# Side-chain swaps in an antibody Fv against a MIP18 family-like protein

The target is a MIP18 family-like domain-containing protein from Caldisericum exile.

Target sequence: MNELERKIIEALKKVKDPETGNDIISENLVYGFTPKEQYIKVFVSFEGSTPTCNFCKAISWTIIDKISSEIISALKEIGFETVEVVEELNPKLIYKAG

Starting Fv, numbered sequentially along each chain: VH: QVQLVQSGAEVKKPGASVKVSCKASGYTFTRYLISWVRQAPGQGLEWMGVILTPDKIIYAQKLQGRVTMTTDTSTSTAYMELRSLRSDDTAVYYCARLLIRRMDVWGQGTTVTVSS VL: DIQMTQSPSSLSASVGDRVTITCRASEDIDDAVSWYQQKPGKAPKLLIYAADRLQTGVPSRFSGSGSGTDFTLTISSLQPEDFATYYCQQYYDGITFGQGTKLEIK

Modelled complex:
Amino acid sequence: MNELERKIIEALKKVKDPETGNDIISENLVYGFTPKEQYIKVFVSFEGSTPTCNFCKAISWTIIDKISSEIISALKEIGFETVEVVEELNPKLIYKAG
Amino acid sequence: QVQLVQSGAEVKKPGASVKVSCKASGYTFTRYLISWVRQAPGQGLEWMGVILTPDKIIYAQKLQGRVTMTTDTSTSTAYMELRSLRSDDTAVYYCARLLIRRMDVWGQGTTVTVSS
Amino acid sequence: DIQMTQSPSSLSASVGDRVTITCRASEDIDDAVSWYQQKPGKAPKLLIYAADRLQTGVPSRFSGSGSGTDFTLTISSLQPEDFATYYCQQYYDGITFGQGTKLEIK
Repeated sequence: MNELERKIIEALKKVKDPETGNDIISENLVYGFTPKEQYIKVFVSFEGSTPTCNFCKAISWTIIDKISSEIISALKEIGFETVEVVEELNPKLIYKAG
Repeated sequence: QVQLVQSGAEVKKPGASVKVSCKASGYTFTRYLISWVRQAPGQGLEWMGVILTPDKIIYAQKLQGRVTMTTDTSTSTAYMELRSLRSDDTAVYYCARLLIRRMDVWGQGTTVTVSS
Repeated sequence: DIQMTQSPSSLSASVGDRVTITCRASEDIDDAVSWYQQKPGKAPKLLIYAADRLQTGVPSRFSGSGSGTDFTLTISSLQPEDFATYYCQQYYDGITFGQGTKLEIK
């Protein structure tokens, strides 16, 4: 694992899942990332953890948006200018970009 | 330790407004949601709503139009304002931290008494 | 609105008894039920969520079961500190609570 990859993982470990209180790396919510210069795409598995109940879905989308915003902020702090957060098994599903 | 601390008791006349505060500590405020619940004397719990974002709040239908819920992230504080008070708004008002499936941390409650 | 009908409304029991409280939803709500304990003058305390998941720090004598419309909270061996009012709550569509069950010492 190179120094850039280590920095990315350290940044992502600061992002917590509010449902569990654990960081998103420790929970295996992050499946990978592809950095290119000042751009990075982060592959996450949020579809597998979305509950089926109607109210739960509304709350879950709000929490997904908060986590995605924290991912973007954390990676911008280490030097990325553009961050995309996408579903790992369906990367056309973009949760947030910034 | 995770804690929600609410403002003190209020006595109001019918037609007035009340604004209750709920200060969070011991966790990252913006990571979680705050919901409000009230309880009239001798009665059960009644959900009032949840703040999803500053611009998106879900209010209980019974209270729509009379209640405003807001946050101040710089002070880690949530607010609930109830307008056009009636005697049947007399209750203890709670804030609670809402997760997907549960309200895991509750404030101590704020007694609001509405009497003529 | 989804109504939660709780029964019984009150119950007398002795220390050591097994206690069962039920909650019925007006429609199928999957497992979207939580249970709370409330003592006089205190805020509610979460016991169970997702029908059968025990909240961290809650004694194992508390358990929950059910899915669909019928849900049960069980206390396997009643302790003196368990005398309180218990509420079920649905979170399938909005949030509504049952009317409560007051558990009193016999």

All structures and binding outcomes described here are computed, and none has been measured.

## Trial 1

Heavy Arg102Tyr + light Tyr91Met leaves the predicted hold on the target far looser than that of the parent sequence, initially the starting Fv. In the parent, Arg102 of CDR-H3 forms a salt bridge and hydrogen-bonds to the backbone of target Glu19, while light Tyr91 packs on target Cys56. Tyrosine lacks arginine's charge, but no reliable pose emerges to show which swap matters.

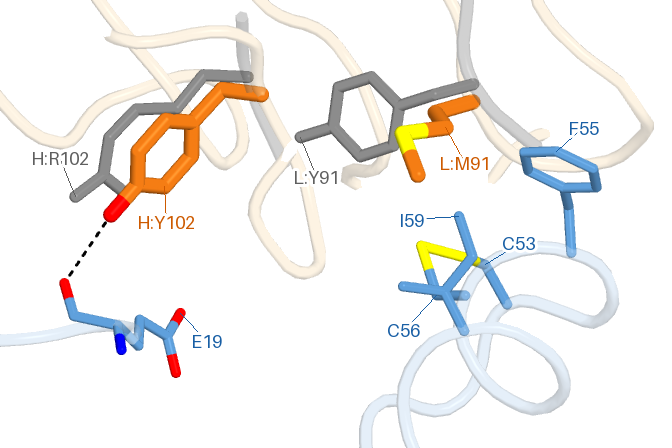
Heavy Arg102Tyr + light Tyr91Met near target Glu19, Phe55 and Cys56, with old side chains gray, new ones orange and target residues blue. Only one of the repeated predictions is pictured each time, with dashes for its possible hydrogen bonds; the description keeps to bonds found in a majority of the models.

## Trial 2

Heavy Leu33Val + Ile100Arg is predicted to bind far more weakly than the parent sequence. Leu33 lies against target Ile59. Ile100 hydrogen-bonds through its backbone to target Glu19 and packs on Glu19, Cys56, Ser60 and Ile63. The variant cannot be placed confidently; shortening one nonpolar side chain and charging another may undermine this packing.

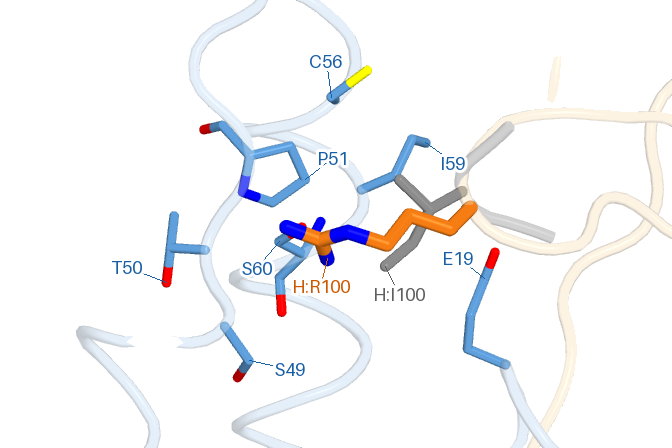
Heavy Ile100Arg, overlaid on the parent pose, near target Glu19, Cys56 and Ser60.

## Trial 3

The heavy Thr30Tyr + Leu33Tyr + Arg102Pro variant is predicted to bind far worse than the parent sequence. Thr30 of CDR-H1 reaches target Lys66 through a backbone hydrogen bond, which tyrosine could keep. A ring at 33 might crowd target Ile59, and proline cannot reproduce the side-chain bonds of Arg102 to target Glu19. The pose is too uncertain to separate these effects.

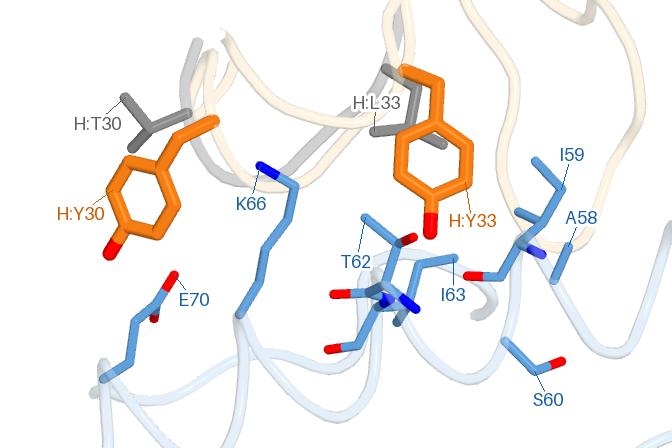
Heavy Thr30Tyr + Leu33Tyr, overlaid on the parent pose, near target Ile59, Lys66 and Glu70.

## Trial 4

Introduced into the parent sequence, heavy Arg31Asn + light Asp93Met produces a large loss in predicted binding. Heavy Arg31 hydrogen-bonds to the backbone of target Lys14, packs on Lys16 and forms a salt bridge with Glu70, whereas light Asp93 only grazes target Phe55. No dependable pose results, but asparagine plausibly lacks the reach and charge needed at 31.

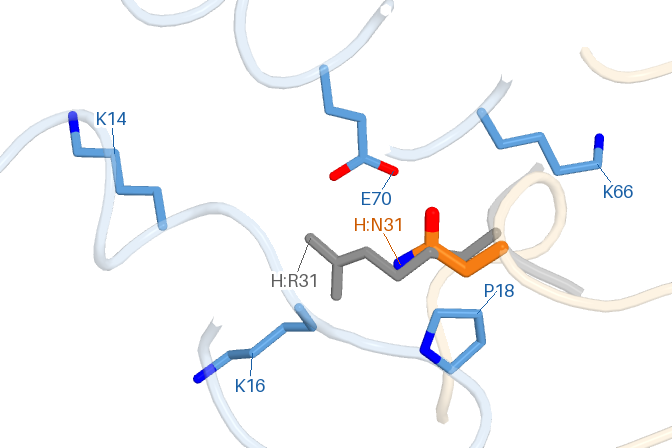
Heavy Arg31Asn, overlaid on the parent pose, near target Lys14, Lys16 and Glu70.

## Trial 5

Against the parent sequence, heavy Arg102His + light Asp30Phe likely loses on binding by a wide margin. Histidine is shorter than arginine and mostly neutral, so it may substitute poorly beside target Glu19. Phenylalanine cannot make the hydrogen bond from light Asp30, in CDR-L1, to target Thr52. The variant's placement is unresolved.

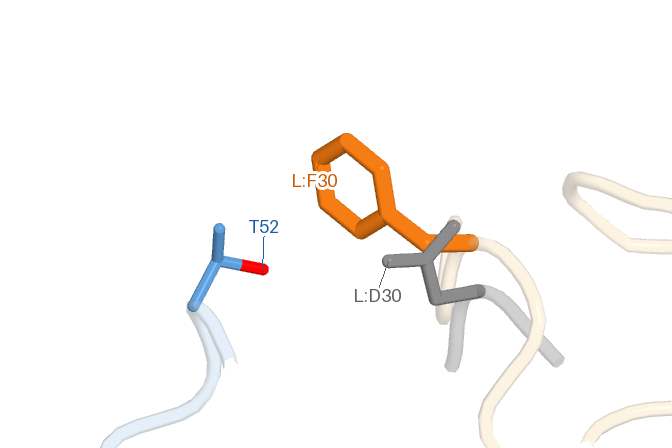
Light Asp30Phe near target Thr52.

## Trial 6

Heavy Arg31Asp + light Ala32Tyr leaves the modelled grip far looser than that of the parent sequence. Aspartate would bring a negative charge toward target Glu70, the former partner of Arg31, and tyrosine adds bulk where light Ala32 meets target Cys53. Repulsion and crowding are both possible, with no trustworthy pose to distinguish them.

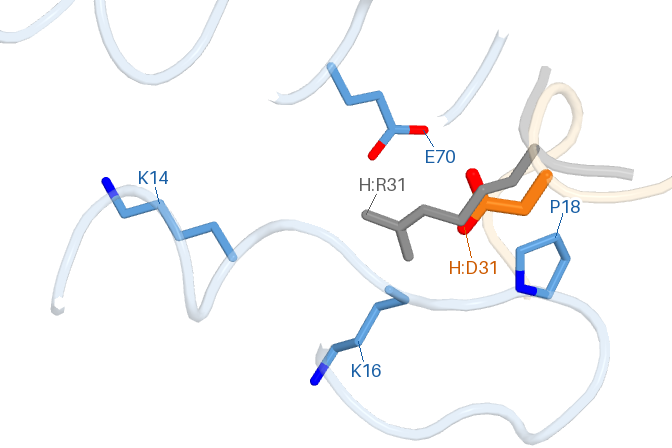
Heavy Arg31Asp, overlaid on the parent pose, near target Lys14, Lys16 and Glu70.

## Trial 7

Heavy Leu52Ile + Leu99Ala is expected to bind far more weakly than the parent sequence, and has no convincing pose. Leu52 of CDR-H2 only brushes target Ile59, Thr62 and Lys66, and Leu99 of CDR-H3 is similarly marginal at Pro18, Glu19 and Ile59. Such light contacts do not explain the loss.

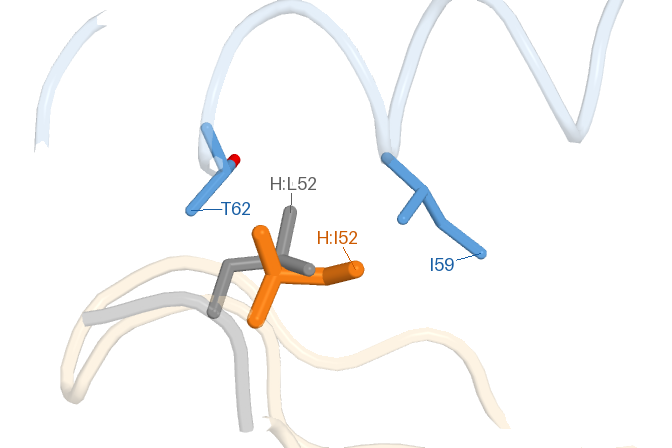
Heavy Leu52Ile near target Ile59 and Thr62.

## Trial 8

Computed binding of the heavy Leu33Glu + light Tyr92Ile variant is far worse than that of the parent sequence. Light Tyr92, in CDR-L3, packs on target Cys53 and shares a main-chain hydrogen bond with Phe55. Glutamate at heavy 33 would set a charge against nonpolar target Ile59, a plausible cost, although the variant's contacts cannot be assigned.

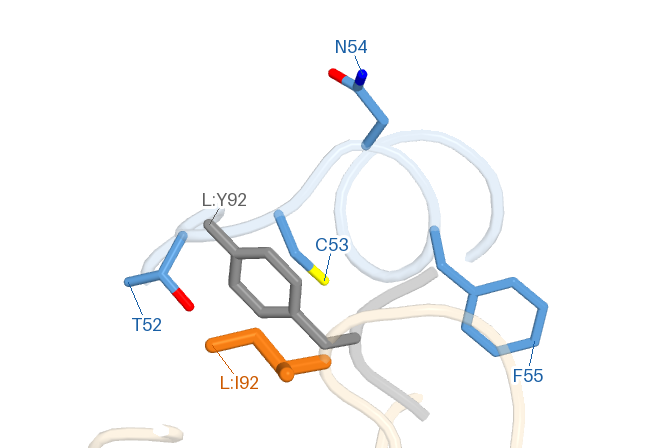
Light Tyr92Ile near target Cys53, Asn54 and Phe55.

## Trial 9

In the parent sequence, heavy Arg31Lys + Tyr32Phe + Ile100Tyr produces a large predicted loss in binding. Lysine keeps the charge at 31 but offers fewer hydrogen-bond donors, and phenylalanine keeps the ring that meets target Pro18. Tyrosine may be too large for the space Ile100 fills between target Glu19 and the helix bearing Ile63. No reliable pose tests this inference.

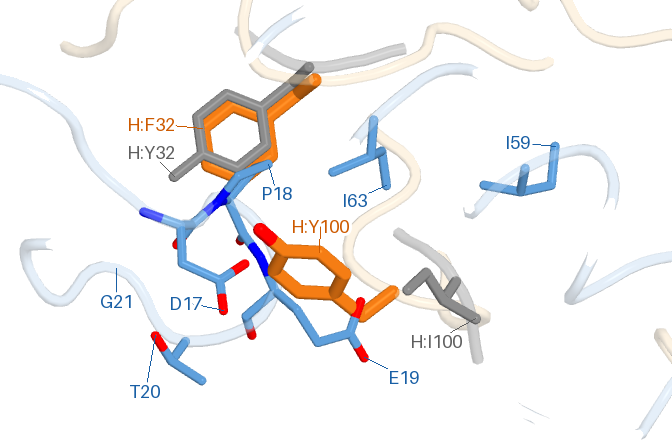
Heavy Tyr32Phe + Ile100Tyr, overlaid on the parent pose, near target Pro18, Glu19 and Ile63.

## Trial 10

Heavy Leu98Tyr + light Asp30Gln likely falls far behind the parent sequence on binding, and its pose is uncertain. Heavy Leu98 lightly touches target Phe55 and Ile59, where a ring may not fit. Glutamine can still hydrogen-bond, but its extra length and lack of charge could alter the link from light 30 to target Thr52.

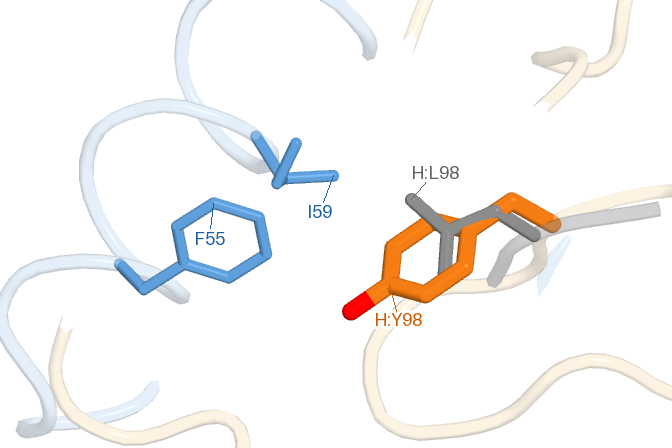
Heavy Leu98Tyr near target Phe55 and Ile59.

## Trial 11

Heavy Thr30Tyr + Arg101Tyr + light Tyr92Thr leaves the predicted hold tighter than that of the parent sequence, and all three swaps carry forward. Heavy Tyr30 keeps the backbone bond to target Lys66 and adds packing and a hydrogen bond with Glu70. Heavy Leu99 also settles against target Glu19.

These gains may outweigh the losses. Heavy Tyr101 gives up the salt bridge to target Glu19 and finds no stable partner. Light Thr92 stays on target Cys53 without the main-chain bond to Phe55, and light Asp30 releases target Thr52.

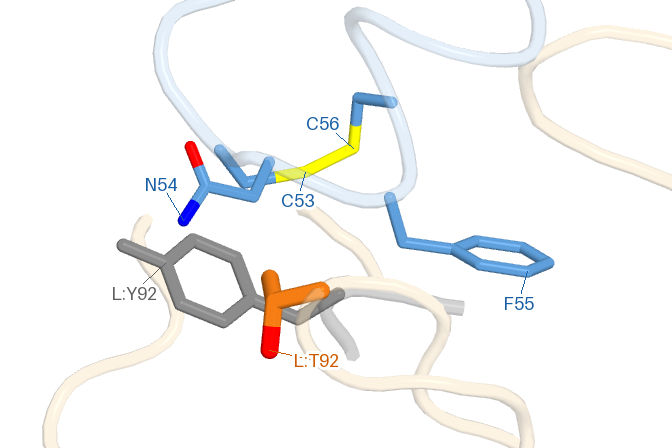
Light Tyr92Thr near target Cys53, Asn54 and Phe55.

## Trial 12

Heavy Tyr32Lys + Leu52Ala is predicted to bind more weakly than the parent sequence. Tyr32 packs on target Pro18 and hydrogen-bonds to its backbone, while Leu52 skims the target helix from Ala58 to Lys66. Neither replacement maintains a contact, and the Fv adopts a different pose, suggesting that one or both originals help position it.

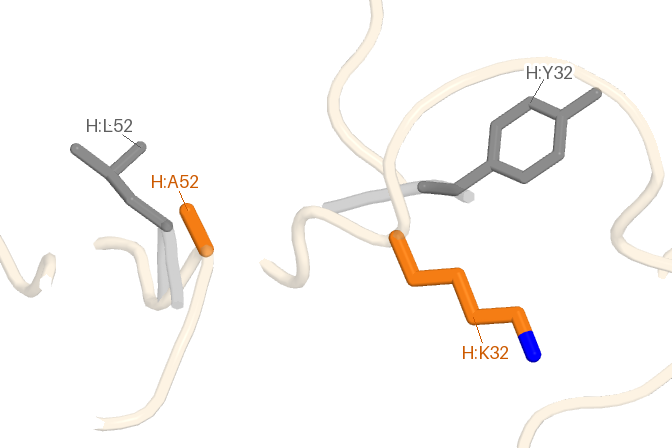
Heavy Tyr32Lys + Leu52Ala, with the parent overlaid on the new pose and no target residue close enough to draw.

## Trial 13

The heavy Tyr30Lys + Val50Leu + light Thr92Phe variant has worse predicted binding than the parent sequence. Heavy Lys30 retains the backbone bond to target Lys66 but loses contact with Glu70, despite its complementary charge. Heavy Leu50, a framework-adjacent CDR-H2 residue, packs on target Phe55 as valine does. Light Phe92 keeps target Cys53 and restores the main-chain bond to Phe55, and heavy Leu52 gains packing on target Ile59. Losing the ring at heavy 30 may outweigh these gains.

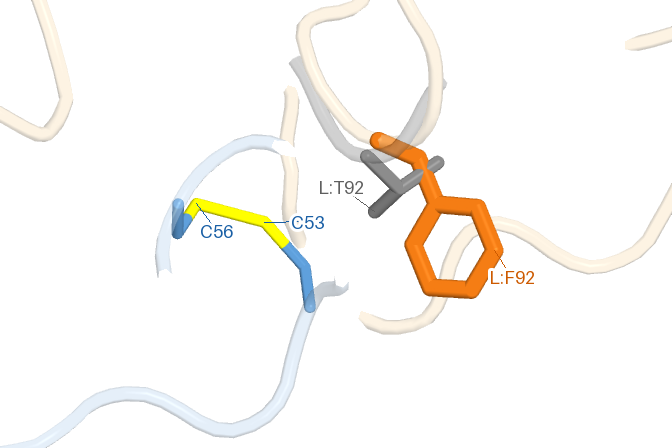
Light Thr92Phe near target Cys53 and Cys56.

## Trial 14

Introduced into the parent sequence, light Tyr91Arg + Thr92Gln produces a gain in predicted binding, and both swaps are kept. Arg91 extends the packing of tyrosine from target Cys56 to Phe55, perhaps using its long aliphatic stem. Gln92 stays on target Cys53 and adds main-chain hydrogen bonds with Asn54 and Phe55, which may seat CDR-L3 better.

Elsewhere, light Asp30 regains target Thr52 and heavy Leu98 packs on target Ile59. Heavy Tyr30 gains packing on target Lys66 but loses its hydrogen bond to Glu70.

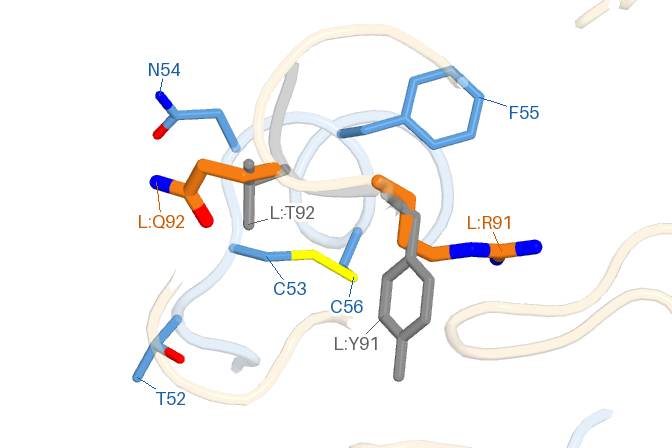
Light Tyr91Arg + Thr92Gln near target Cys53, Asn54, Phe55 and Cys56.

## Trial 15

Against the parent sequence, heavy Tyr30Phe + Tyr101Arg likely wins on binding and becomes the new parent. Phe30 keeps the backbone bond and packing at target Lys66 and also packs on Glu70, so the hydroxyl appears dispensable. Tyr101 has by now settled on target Pro51 and Cys56; the restored arginine keeps Pro51 and adds a backbone hydrogen bond to Glu19.

Heavy Leu33 and Leu52 gain packing on target Ile63 and Thr62, respectively. Heavy Tyr32 loses its hydrogen bond to target Pro18, and heavy Arg102 its salt bridge to Glu19. Broader packing may account for the net gain.

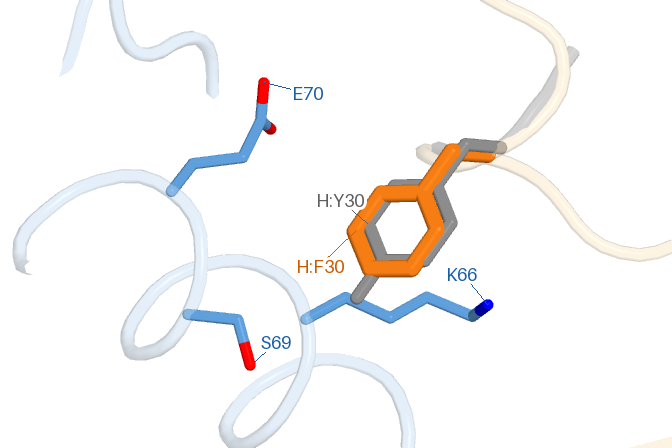
Heavy Tyr30Phe near target Lys66, Ser69 and Glu70.

## Trial 16

Heavy Tyr32Asn + Leu52Arg + light Arg91Leu leaves the predicted hold far looser than that of the parent sequence. The swaps remove the ring on target Pro18, put a charge where leucine meets target Ile59 and Thr62, and shorten the side chain spanning target Phe55 and Cys56. Any could contribute, and no credible pose remains.

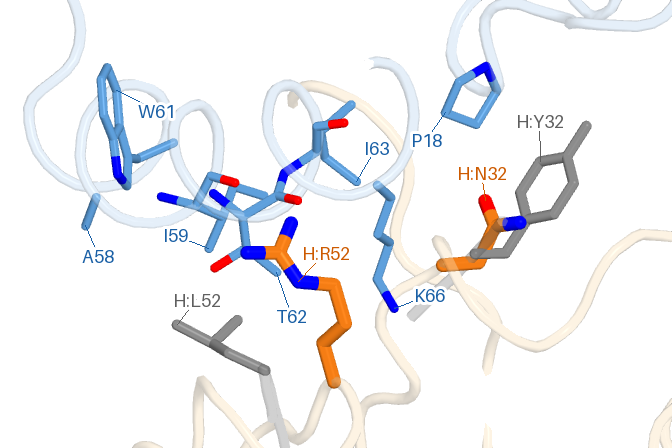
Heavy Tyr32Asn + Leu52Arg, overlaid on the parent pose, near target Pro18, Ile59 and Thr62.

## Final design and target preferences

The best design comes from trial 15 and differs from the start by heavy Thr30Phe + light Tyr91Arg + Tyr92Gln. Its predicted binding is far better, and its interface is modelled with confidence.

Final sequence: VH: QVQLVQSGAEVKKPGASVKVSCKASGYTFFRYLISWVRQAPGQGLEWMGVILTPDKIIYAQKLQGRVTMTTDTSTSTAYMELRSLRSDDTAVYYCARLLIRRMDVWGQGTTVTVSS VL: DIQMTQSPSSLSASVGDRVTITCRASEDIDDAVSWYQQKPGKAPKLLIYAADRLQTGVPSRFSGSGSGTDFTLTISSLQPEDFATYYCQQRQDGITFGQGTKLEIK

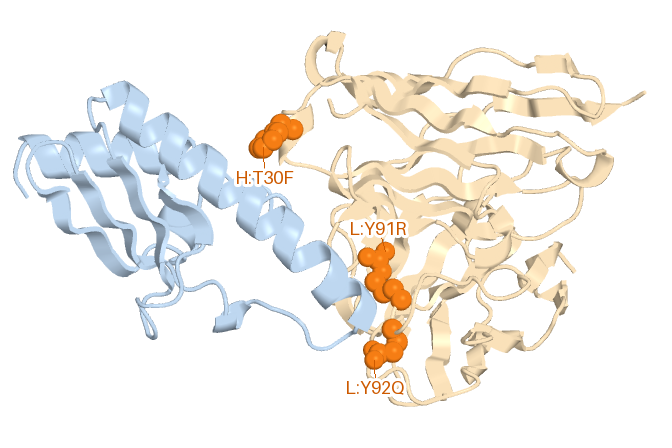
The final complex, with the target pale blue, the Fv pale orange and side chains that differ from the start as orange spheres.

The predictions favor nonpolar coverage of the target's helical face from Phe55 to Ile63. Heavy Leu33, Leu52, Leu98 and Ile100 surround target Ile59, while heavy Trp47 and Val50 and light Ile95 meet target Phe55. Beside this patch, they favor light Arg91 on target Phe55 and Cys56, light Gln92 with its main chain bonded to target Asn54 and Phe55, a small light Ala32 on target Cys53, and light Asp30 bonded to target Thr52.

At target Lys66 and Glu70, the favored arrangement is an aromatic ring at heavy 30, with heavy Arg31 supplying the salt bridge. Target Pro18 is met by heavy Tyr32. Target Glu19 is held by hydrogen bonds from heavy Ile100, Arg101 and Arg102, with no salt bridge in the final model.

The predictions argue against charged or bulkier residues on the nonpolar face, and against replacing heavy Arg31, Tyr32 or Arg102 or light Asp30. Every trial combines swaps, so each single-position preference remains an inference.